Designing a minibinder against Ribonuclease H

A tryptophan on a glycine-rich loop is the most distinctive residue of this site on Ribonuclease H, the enzyme that cleaves RNA in RNA–DNA hybrids. Nearby lie a cluster of acidic side chains and a helix.

The target sequence is: MTDNNEIHIYTDGGCWGNPGPGAWAYCILSDGESLEKNGGDAATTNNRMELTAVIEALTEIRRRQWDRRPVAVHTDSQYVKNGITSWIETWSRNGWKTAAKKPVKNQDLWVPLKELRDSLNIRWQWVKGHAGNEHNERCDALVQEAIASIQTEKRQHPG

The starting minibinder, 93 residues long, is: QPFLGLPRKERDALYNALYRRLFRRWRRRERRRRGGSGLSDAELRARFNAWLFARQERAREAQGRRLSPRERFLVAFQVVKALLRRFEAEERQ

Co-folded model of the target and the binder:
């Protein structure tokens, strides 16, 4: 059951290769409207794009001064979910090091994501696949479009 | 063709699995050619990506028309498959 005041965010990321060209997308549902954005990176990973999608969406929440409203973030990224709900506290206390005393992979994204999470009232919803949900399917389409465009970035394409 | 009906993430996973197999074979060939060069894995991946992406773009251009995002993926996928099959055949000789 959806809270009428609750903002819903759907995110997605993808990458051809890994590392390789990748993209992120979000759909923010607020007040009966849908805000969509995507972006790309010519040399990235799946996990970096999944993190970036969430960061960009939460940054938009802050920019719009919606930070007092409850936010539900829907992601199918186990990496994002496990980091946010389990690993990030240990990393923050130990200076962002793995058990092997090496820097945590993608620390440059985890640190700002933690700051955004801590500044917002977030409920995390792990989504198993994208079947039947139009917003997840829309994010998938936005990611696919951006990856394809990035692979030929030197060419002009109608948008 | 069963993969054409898969959700995007399943198609991407199949592509990435073939990409990794191709990269490993390409890397072995590159190291033999360079005589055991000390290039890092990151440097080798960058070179591999440039090598592969050039071939994928040539294959797309050979289609002779503008391609949809789905079509661009399918051509890229077919190129990776063809290169992997060629390398595997050469290894058996």
């Amino acid at each position: 059951m959806t809270d009428n005041n609750e903002i819903h965010i759907y995110t997605d990321g993808g990458c051809w290769g890994n590392p390789g060209p990748g993209a992120w997308a979000y759909c923010i549902l607020s007040d009966g409207e849908s805000l969509e954005k995507n972006g790309g990176d010519a040399a990235t990973t799946n996990n970096r794009m999944e993190l970036t999608a969430v960061i960009e969406a939460l940054t938009e929440i802050r920019r719009r001064q919606w930070d007092r409203r409850p936010v539900a973030v829907h992601t199918d990224s186990q990496y994002v979910k496990n980091g946010i709900t389990s690993w990030i506290e240990t990393w923050s206390r130990n200076g962002w090091k793995t058990a092997a005393k090496k820097p945590v992979k993608n620390q440059d994204l985890w640190v700002p994501l933690k700051e955004l999470r801590d500044s917002l009232n977030i409920r995390w919803q792990w989504v198993k696949g994208h079947a039947g949900n139009e917003h997840n399917e829309r994010c998938d389409a936005l990611v696919q479009e951006a990856i394809a465009s990035i692979q030929t970035e030197k060419r002009q394409h109608p948008g | 063709q069963p993969f054409l009906g898969l959700p995007r993430k399943e198609r991407d996973a199949l592509y990435n699995a073939l990409y990794r197999r191709l990269f490993r074979r390409w890397r072995r060939r590159e190291r033999r050619r360079r005589g055991g060069s000390g290039l890092s894995d990151a440097e080798l991946r960058a070179r591999f990506n440039a090598w592969l992406f050039a071939r994928q773009e040539r294959a797309r251009e050979a289609q002779g028309r503008r391609l949809s995002p789905r079509e661009r993926f399918l051509v890229a996928f077919q190129v990776v498959k063809a290169l992997l099959r060629r390398f595997e055949a050469e290894e058996r000789q």

Every structure and outcome here is computed, and none has been measured.

At the start, the binder's first helix brings Arg8 to target Asp12 and Asp140, and Lys9 to target Asp12, Glu50 and Asp76. Its Tyr15, Asn16 and Tyr19 follow the loop bearing that tryptophan, Trp16. The second helix reaches target Gln151 and Arg155, and the third rests Phe73 against target Trp16.

With Phe73 to Gln, the predicted association of binder and target improves. The glutamine lies against target Trp16 as the phenylalanine did, so the contacts don't explain the gain. Gln73 enters the baseline, the best design so far, on which the next round builds.

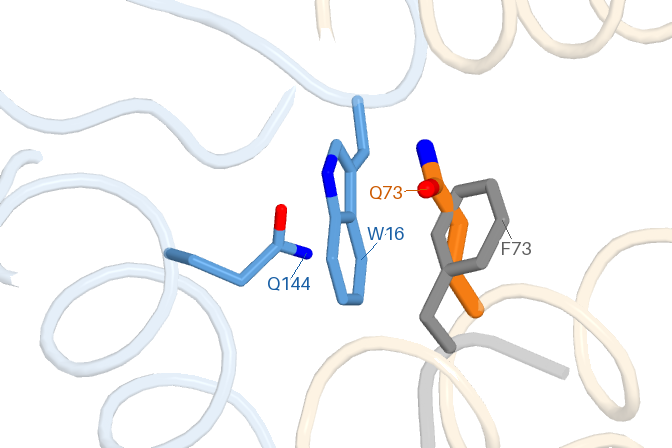
Binder Phe73 to Gln beside target Trp16 and Gln144, with the old side chain gray, the new one orange and target residues blue. Each close-up shows one of several predicted models, with close polar atoms joined by dashes; only those that persist from model to model count as bonds in the text.

Here Tyr15 to Trp and Glu57 to Arg are examined together. Predicted binding is greatly diminished, and the binder cannot be placed reliably. Binder Tyr15 lies against target Trp16 and Gly17, where an indole may not fit, while Glu57 pairs with target Arg155, which another arginine should repel. Either could be responsible, and neither is kept.

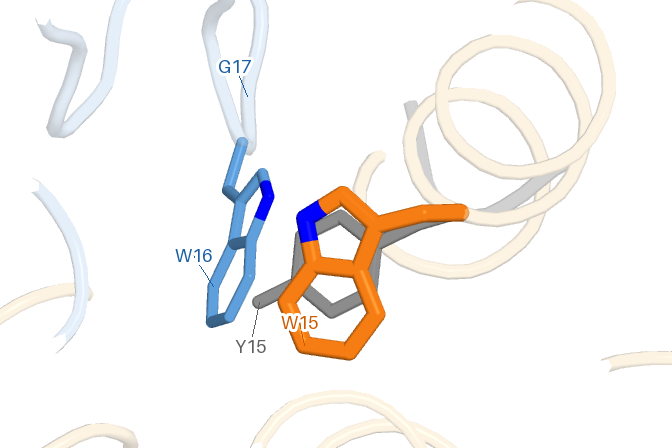
Binder Tyr15 to Trp, with target Trp16 and Gly17.

The binder is next modified through Glu57 to Tyr and Glu61 to Trp, and its computed affinity falls steeply. Both glutamates, on the second helix, form salt bridges with target Arg155. Neutral rings give up that charge pairing, which may be why no convincing complex emerges. The baseline stands.

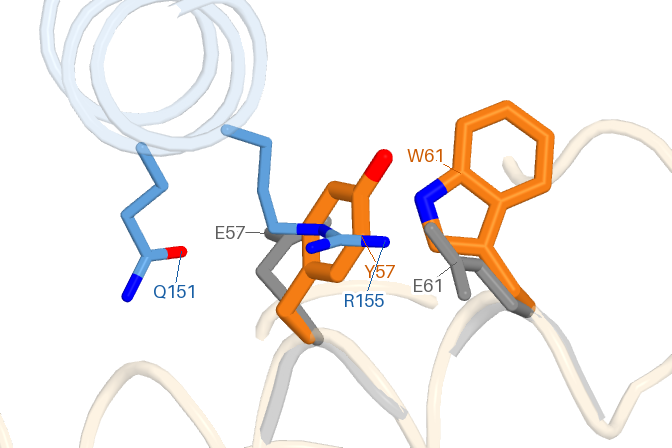
Binder Glu57 to Tyr and Glu61 to Trp, overlaid on the earlier pose, near target Gln151 and Arg155.

I'd call Arg60 to Phe a loser for predicted binding. It removes a second-helix positive charge close to target Arg155, which sounds helpful, but the ring only grazes target Gln151. Binder Arg11 also loses its hydrogen bond to target Gln144, so the costs seem to outweigh the relief. Arg60 stays.

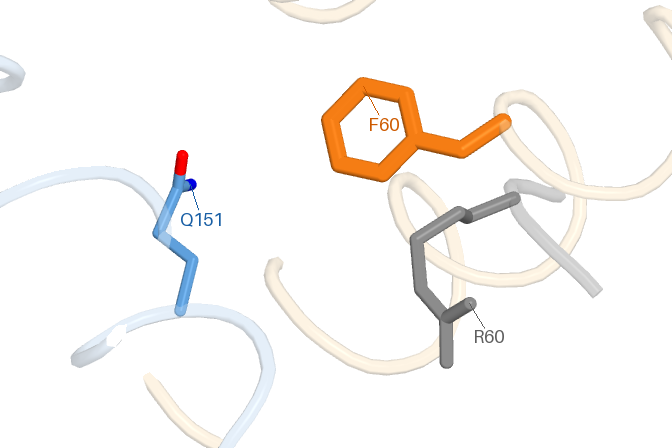
Binder Arg60 to Phe, with target Gln151.

With binder Asp12 to Glu, the modelled association deteriorates. This first-helix residue trades a hydrogen bond to target Trp16 for one to the backbone of target Cys15, and settles against target Gly14 and Trp16. Elsewhere, binder Pro69 loses its packing with target Gln144, which may offset those gains. The change is set aside.

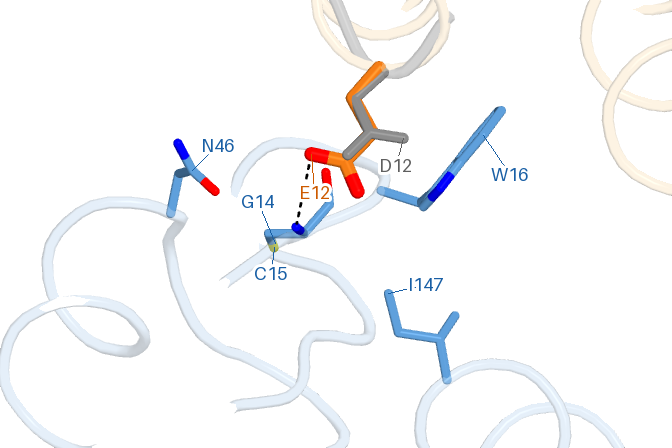
Binder Asp12 to Glu among target Gly14, Cys15 and Trp16.

This round examines Gln56 to Tyr. Predicted binding is sharply diminished, with no dependable placement of the binder. From the second helix, Gln56 hydrogen-bonds to target Gln151, and a bulky phenol probably cannot reproduce the amide's geometry. The glutamine remains.

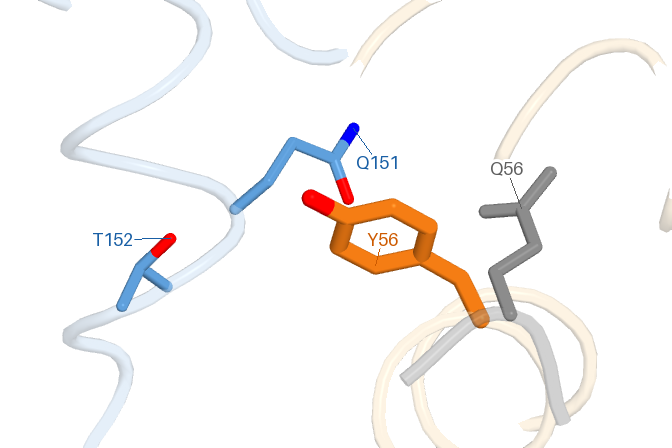
Binder Gln56 to Tyr, with target Gln151 and Thr152.

The binder now takes Tyr15 to Glu, Tyr19 to Val and Gln73 to Glu, and its expected affinity plunges. In the baseline, these residues together cover target Trp16 and Gly17, and Tyr19 bonds to the backbone of target Pro19. The variant has no well-defined binding mode. Lost aromatic surface or added negative charge near an acidic site could be the cause, and all are dropped.

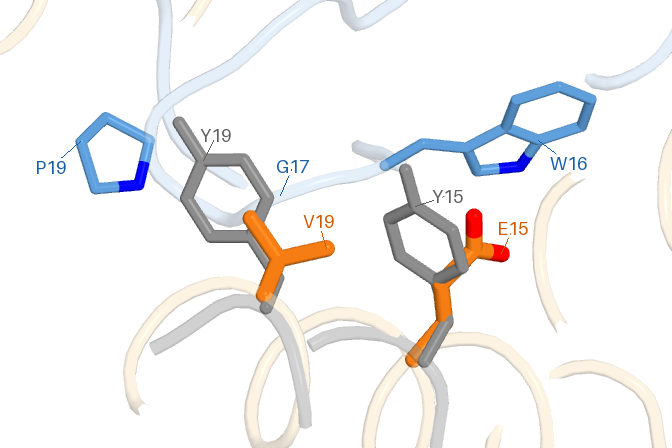
Binder Tyr15 to Glu and Tyr19 to Val, overlaid on the earlier pose, with target Trp16, Gly17 and Pro19.

I'd call binder Asp12 to Glu with Tyr19 to His a winner for predicted binding. Glu12 again meets target Gly14 and the Cys15 backbone, and binder Pro69 again loosens from target Gln144. His19 stays against target Gly17 but gives up the bond to target Pro19. Since Glu12 alone hurts this same baseline, the histidine appears to make the difference, perhaps because a smaller ring suits the loop alongside Glu12. Both are carried forward.

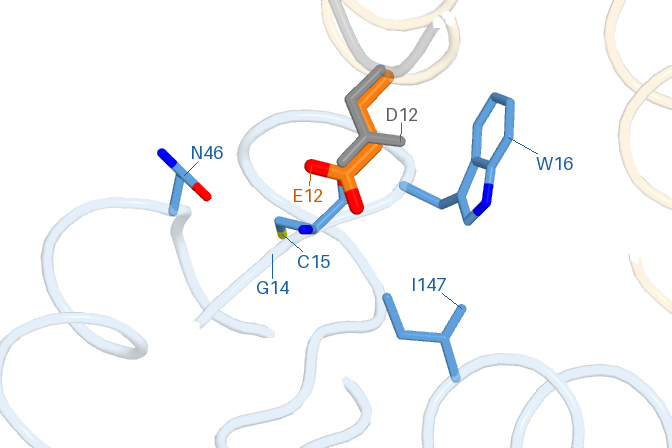
Binder Asp12 to Glu, with target Gly14, Cys15, Trp16, Asn46 and Ile147.

With Gln73 to Ile, the computed association weakens. Isoleucine keeps contact with target Trp16 and adds target Gln144, while binder Lys9 gains a bond to the backbone of target Gly13. However, binder Arg11 loses its bond to target Gln144, as it does with Arg60 to Phe, and that may matter more. Gln73 stays.

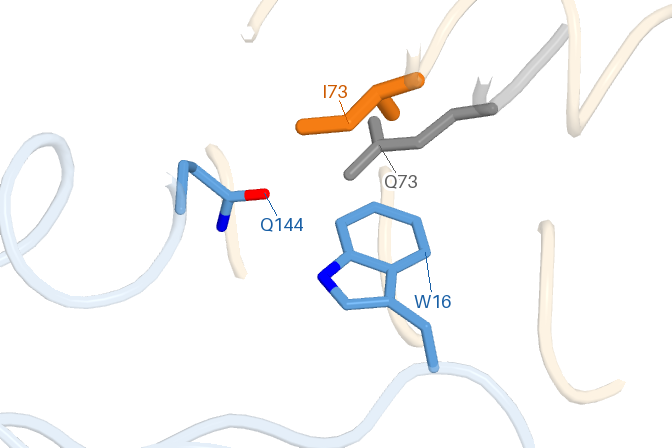
Binder Gln73 to Ile, with target Trp16 and Gln144.

Here Glu12 to Val and Pro69 to Tyr are examined. Modelled binding is severely diminished, leaving the binder's position uncertain. Valine's side chain cannot hydrogen-bond to the backbone of target Cys15, and tyrosine adds bulk where the third-helix proline only brushes target Gln144. Their effects can't be separated, and both are discarded.

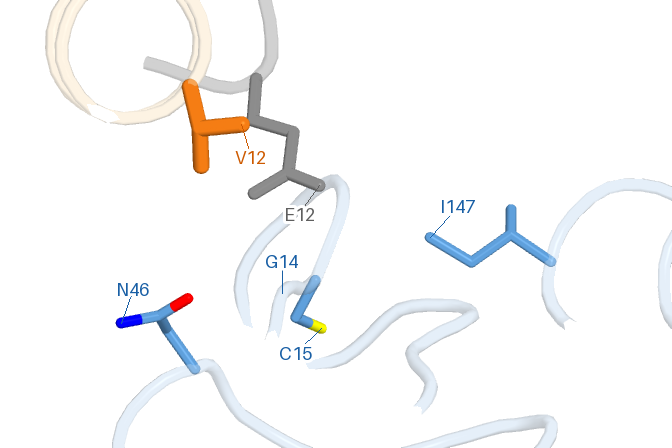
Binder Glu12 to Val, with target Gly14, Cys15, Asn46 and Ile147.

The binder is modified through Glu12 to Asp, Tyr15 to Pro and Phe53 to Arg, and its predicted affinity falls a long way. No trustworthy complex results. I suspect the proline, which removes the ring against target Trp16 and Gly17 and may kink the first helix. But aspartate also shortens the reach to target Cys15, and arginine puts a like charge where Phe53 touches target Lys154. None is kept.

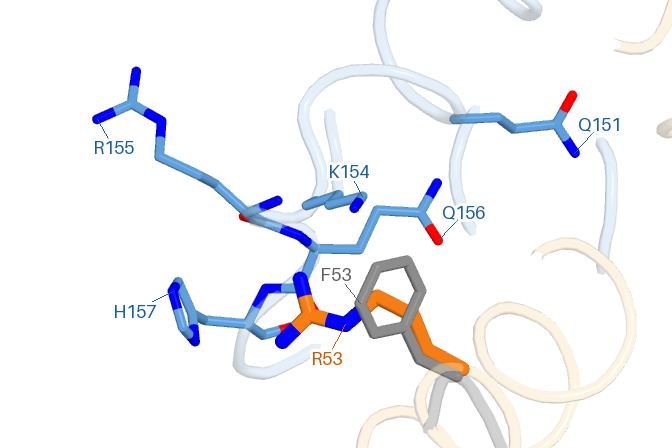
Binder Phe53 to Arg, overlaid on the earlier pose, near target Gln151, Lys154 and Arg155.

I'd call Arg45 to Gln a winner for modelled binding. Either side chain sits against target Pro19, but binder Asn49 now hydrogen-bonds to that proline's backbone. The shorter, neutral residue plausibly lets the second helix settle against the loop. Gln45 joins the baseline.

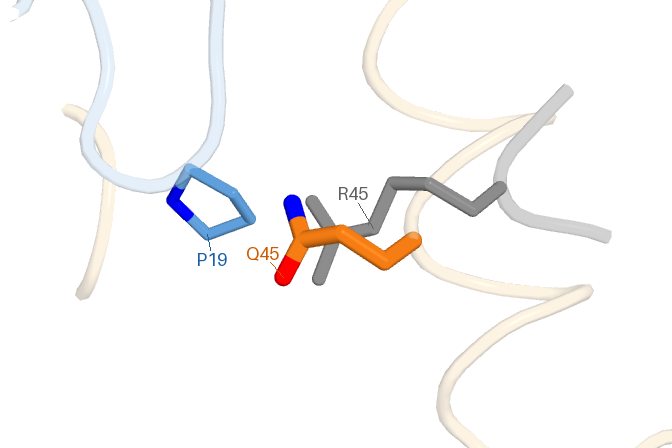
Binder Arg45 to Gln, with target Pro19.

With Lys9 to Asn, Asn16 to Met and Gln45 to Leu, the predicted association deteriorates badly, and the docking becomes unreliable. Asparagine cannot replace Lys9's salt bridges to the target's acidic cluster, nor methionine Asn16's bonds to the backbone of target Cys15 and Gly17. These are likely costs, though leucine beside target Pro19 may contribute. The baseline is unchanged.

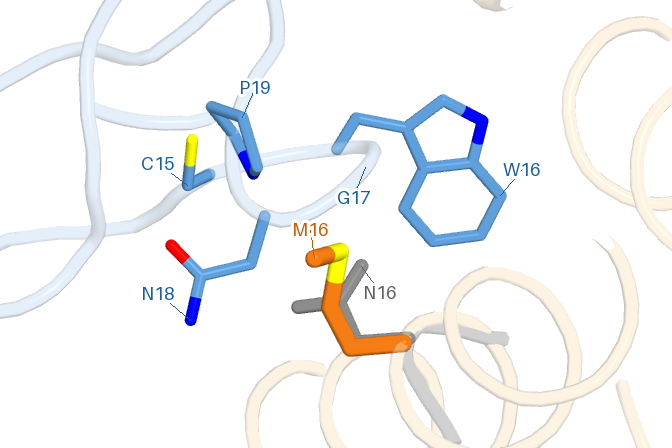
Binder Asn16 to Met, overlaid on the earlier pose, along target Cys15 through Pro19.

This round examines Arg60 to Phe, Arg72 to Ser and Gln73 to Phe. Predicted binding is enhanced. Phe60 removes the charge near target Arg155 and this time lies against target Gln151 and Thr152. Where Arg72 has no stable partner, Ser72 meets target Trp16, alongside the restored Phe73. Binder Gln56 regains its bond to target Gln151 and Pro69 contacts target Glu145, though Glu12 leaves target Gly14. Each phenylalanine fares worse in its earlier single comparison, so context seems to matter, perhaps through the room serine leaves. All three are kept.

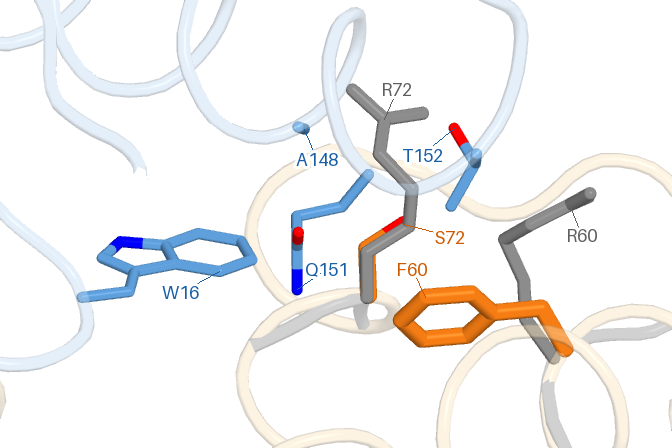
Binder Arg60 to Phe and Arg72 to Ser, with the old binder overlaid on the new pose, near target Trp16, Ala148, Gln151 and Thr152.

The binder then takes Glu12 to Lys, Phe60 to Tyr and Ala76 to Val, and its computed affinity drops sharply, with no credible arrangement on the target. Lysine reverses the charge that meets the backbone of target Cys15, tyrosine adds a hydroxyl by target Gln151 and Thr152, and valine may crowd target Trp16 where alanine fits. Any could be at fault, and none is retained.

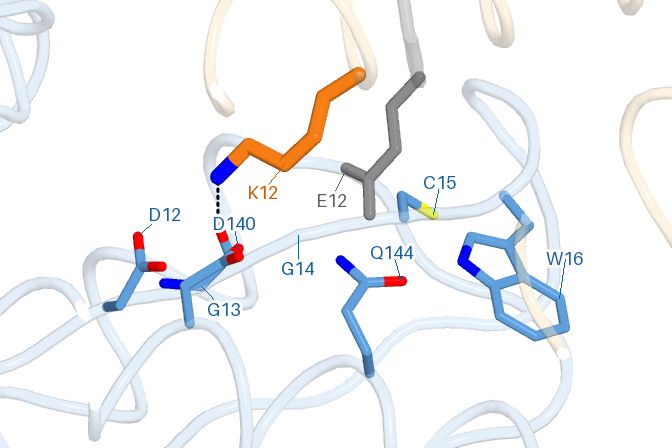
Binder Glu12 to Lys, with target Asp12, Gly14, Cys15, Trp16 and Asp140.

The best design overall carries Asp12 to Glu, Tyr19 to His, Arg45 to Gln, Arg60 to Phe and Arg72 to Ser. It is predicted to bind far better than the start, with a confidently modelled interface.

Its sequence is: QPFLGLPRKEREALYNALHRRLFRRWRRRERRRRGGSGLSDAELQARFNAWLFARQERAFEAQGRRLSPRESFLVAFQVVKALLRRFEAEERQ

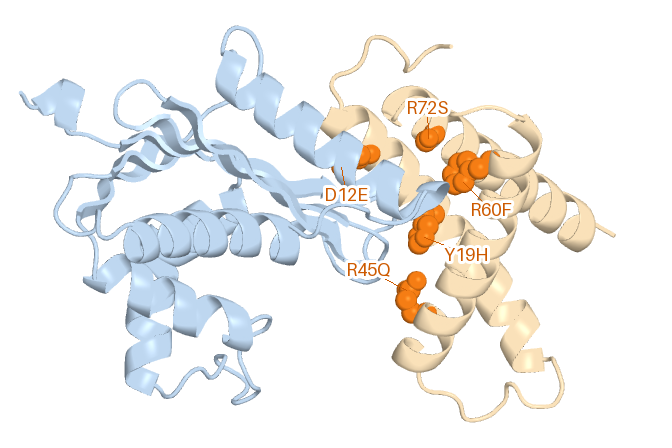
The whole final complex, with the target pale blue, the binder pale orange and side chains that differ from the start as orange spheres.

For this target, the predictions favor a binder with positive charges at positions 8 and 9 facing the acidic cluster, and with Glu12 and Asn16 hydrogen-bonding to the target backbone. Binder Tyr15, Ser72, Phe73 and Ala76 surround target Trp16 with a mix of rings and small side chains, while His19 and Gln45 follow the loop. Against the target helix, the preference is for an amide at binder position 56 and phenyl rings at 53 and 60. Glu12, Phe60 and Phe73 are favored only in combination with other changes.

The predictions argue against bulk at binder position 56 and isoleucine at 73. From grouped changes, and so less certainly, they also discourage replacing binder Lys9, Tyr15, Asn16 or Glu57, or putting valine or lysine at position 12. Extra contact at one position is worth having only if the rest of the modelled interface does not pay more for it.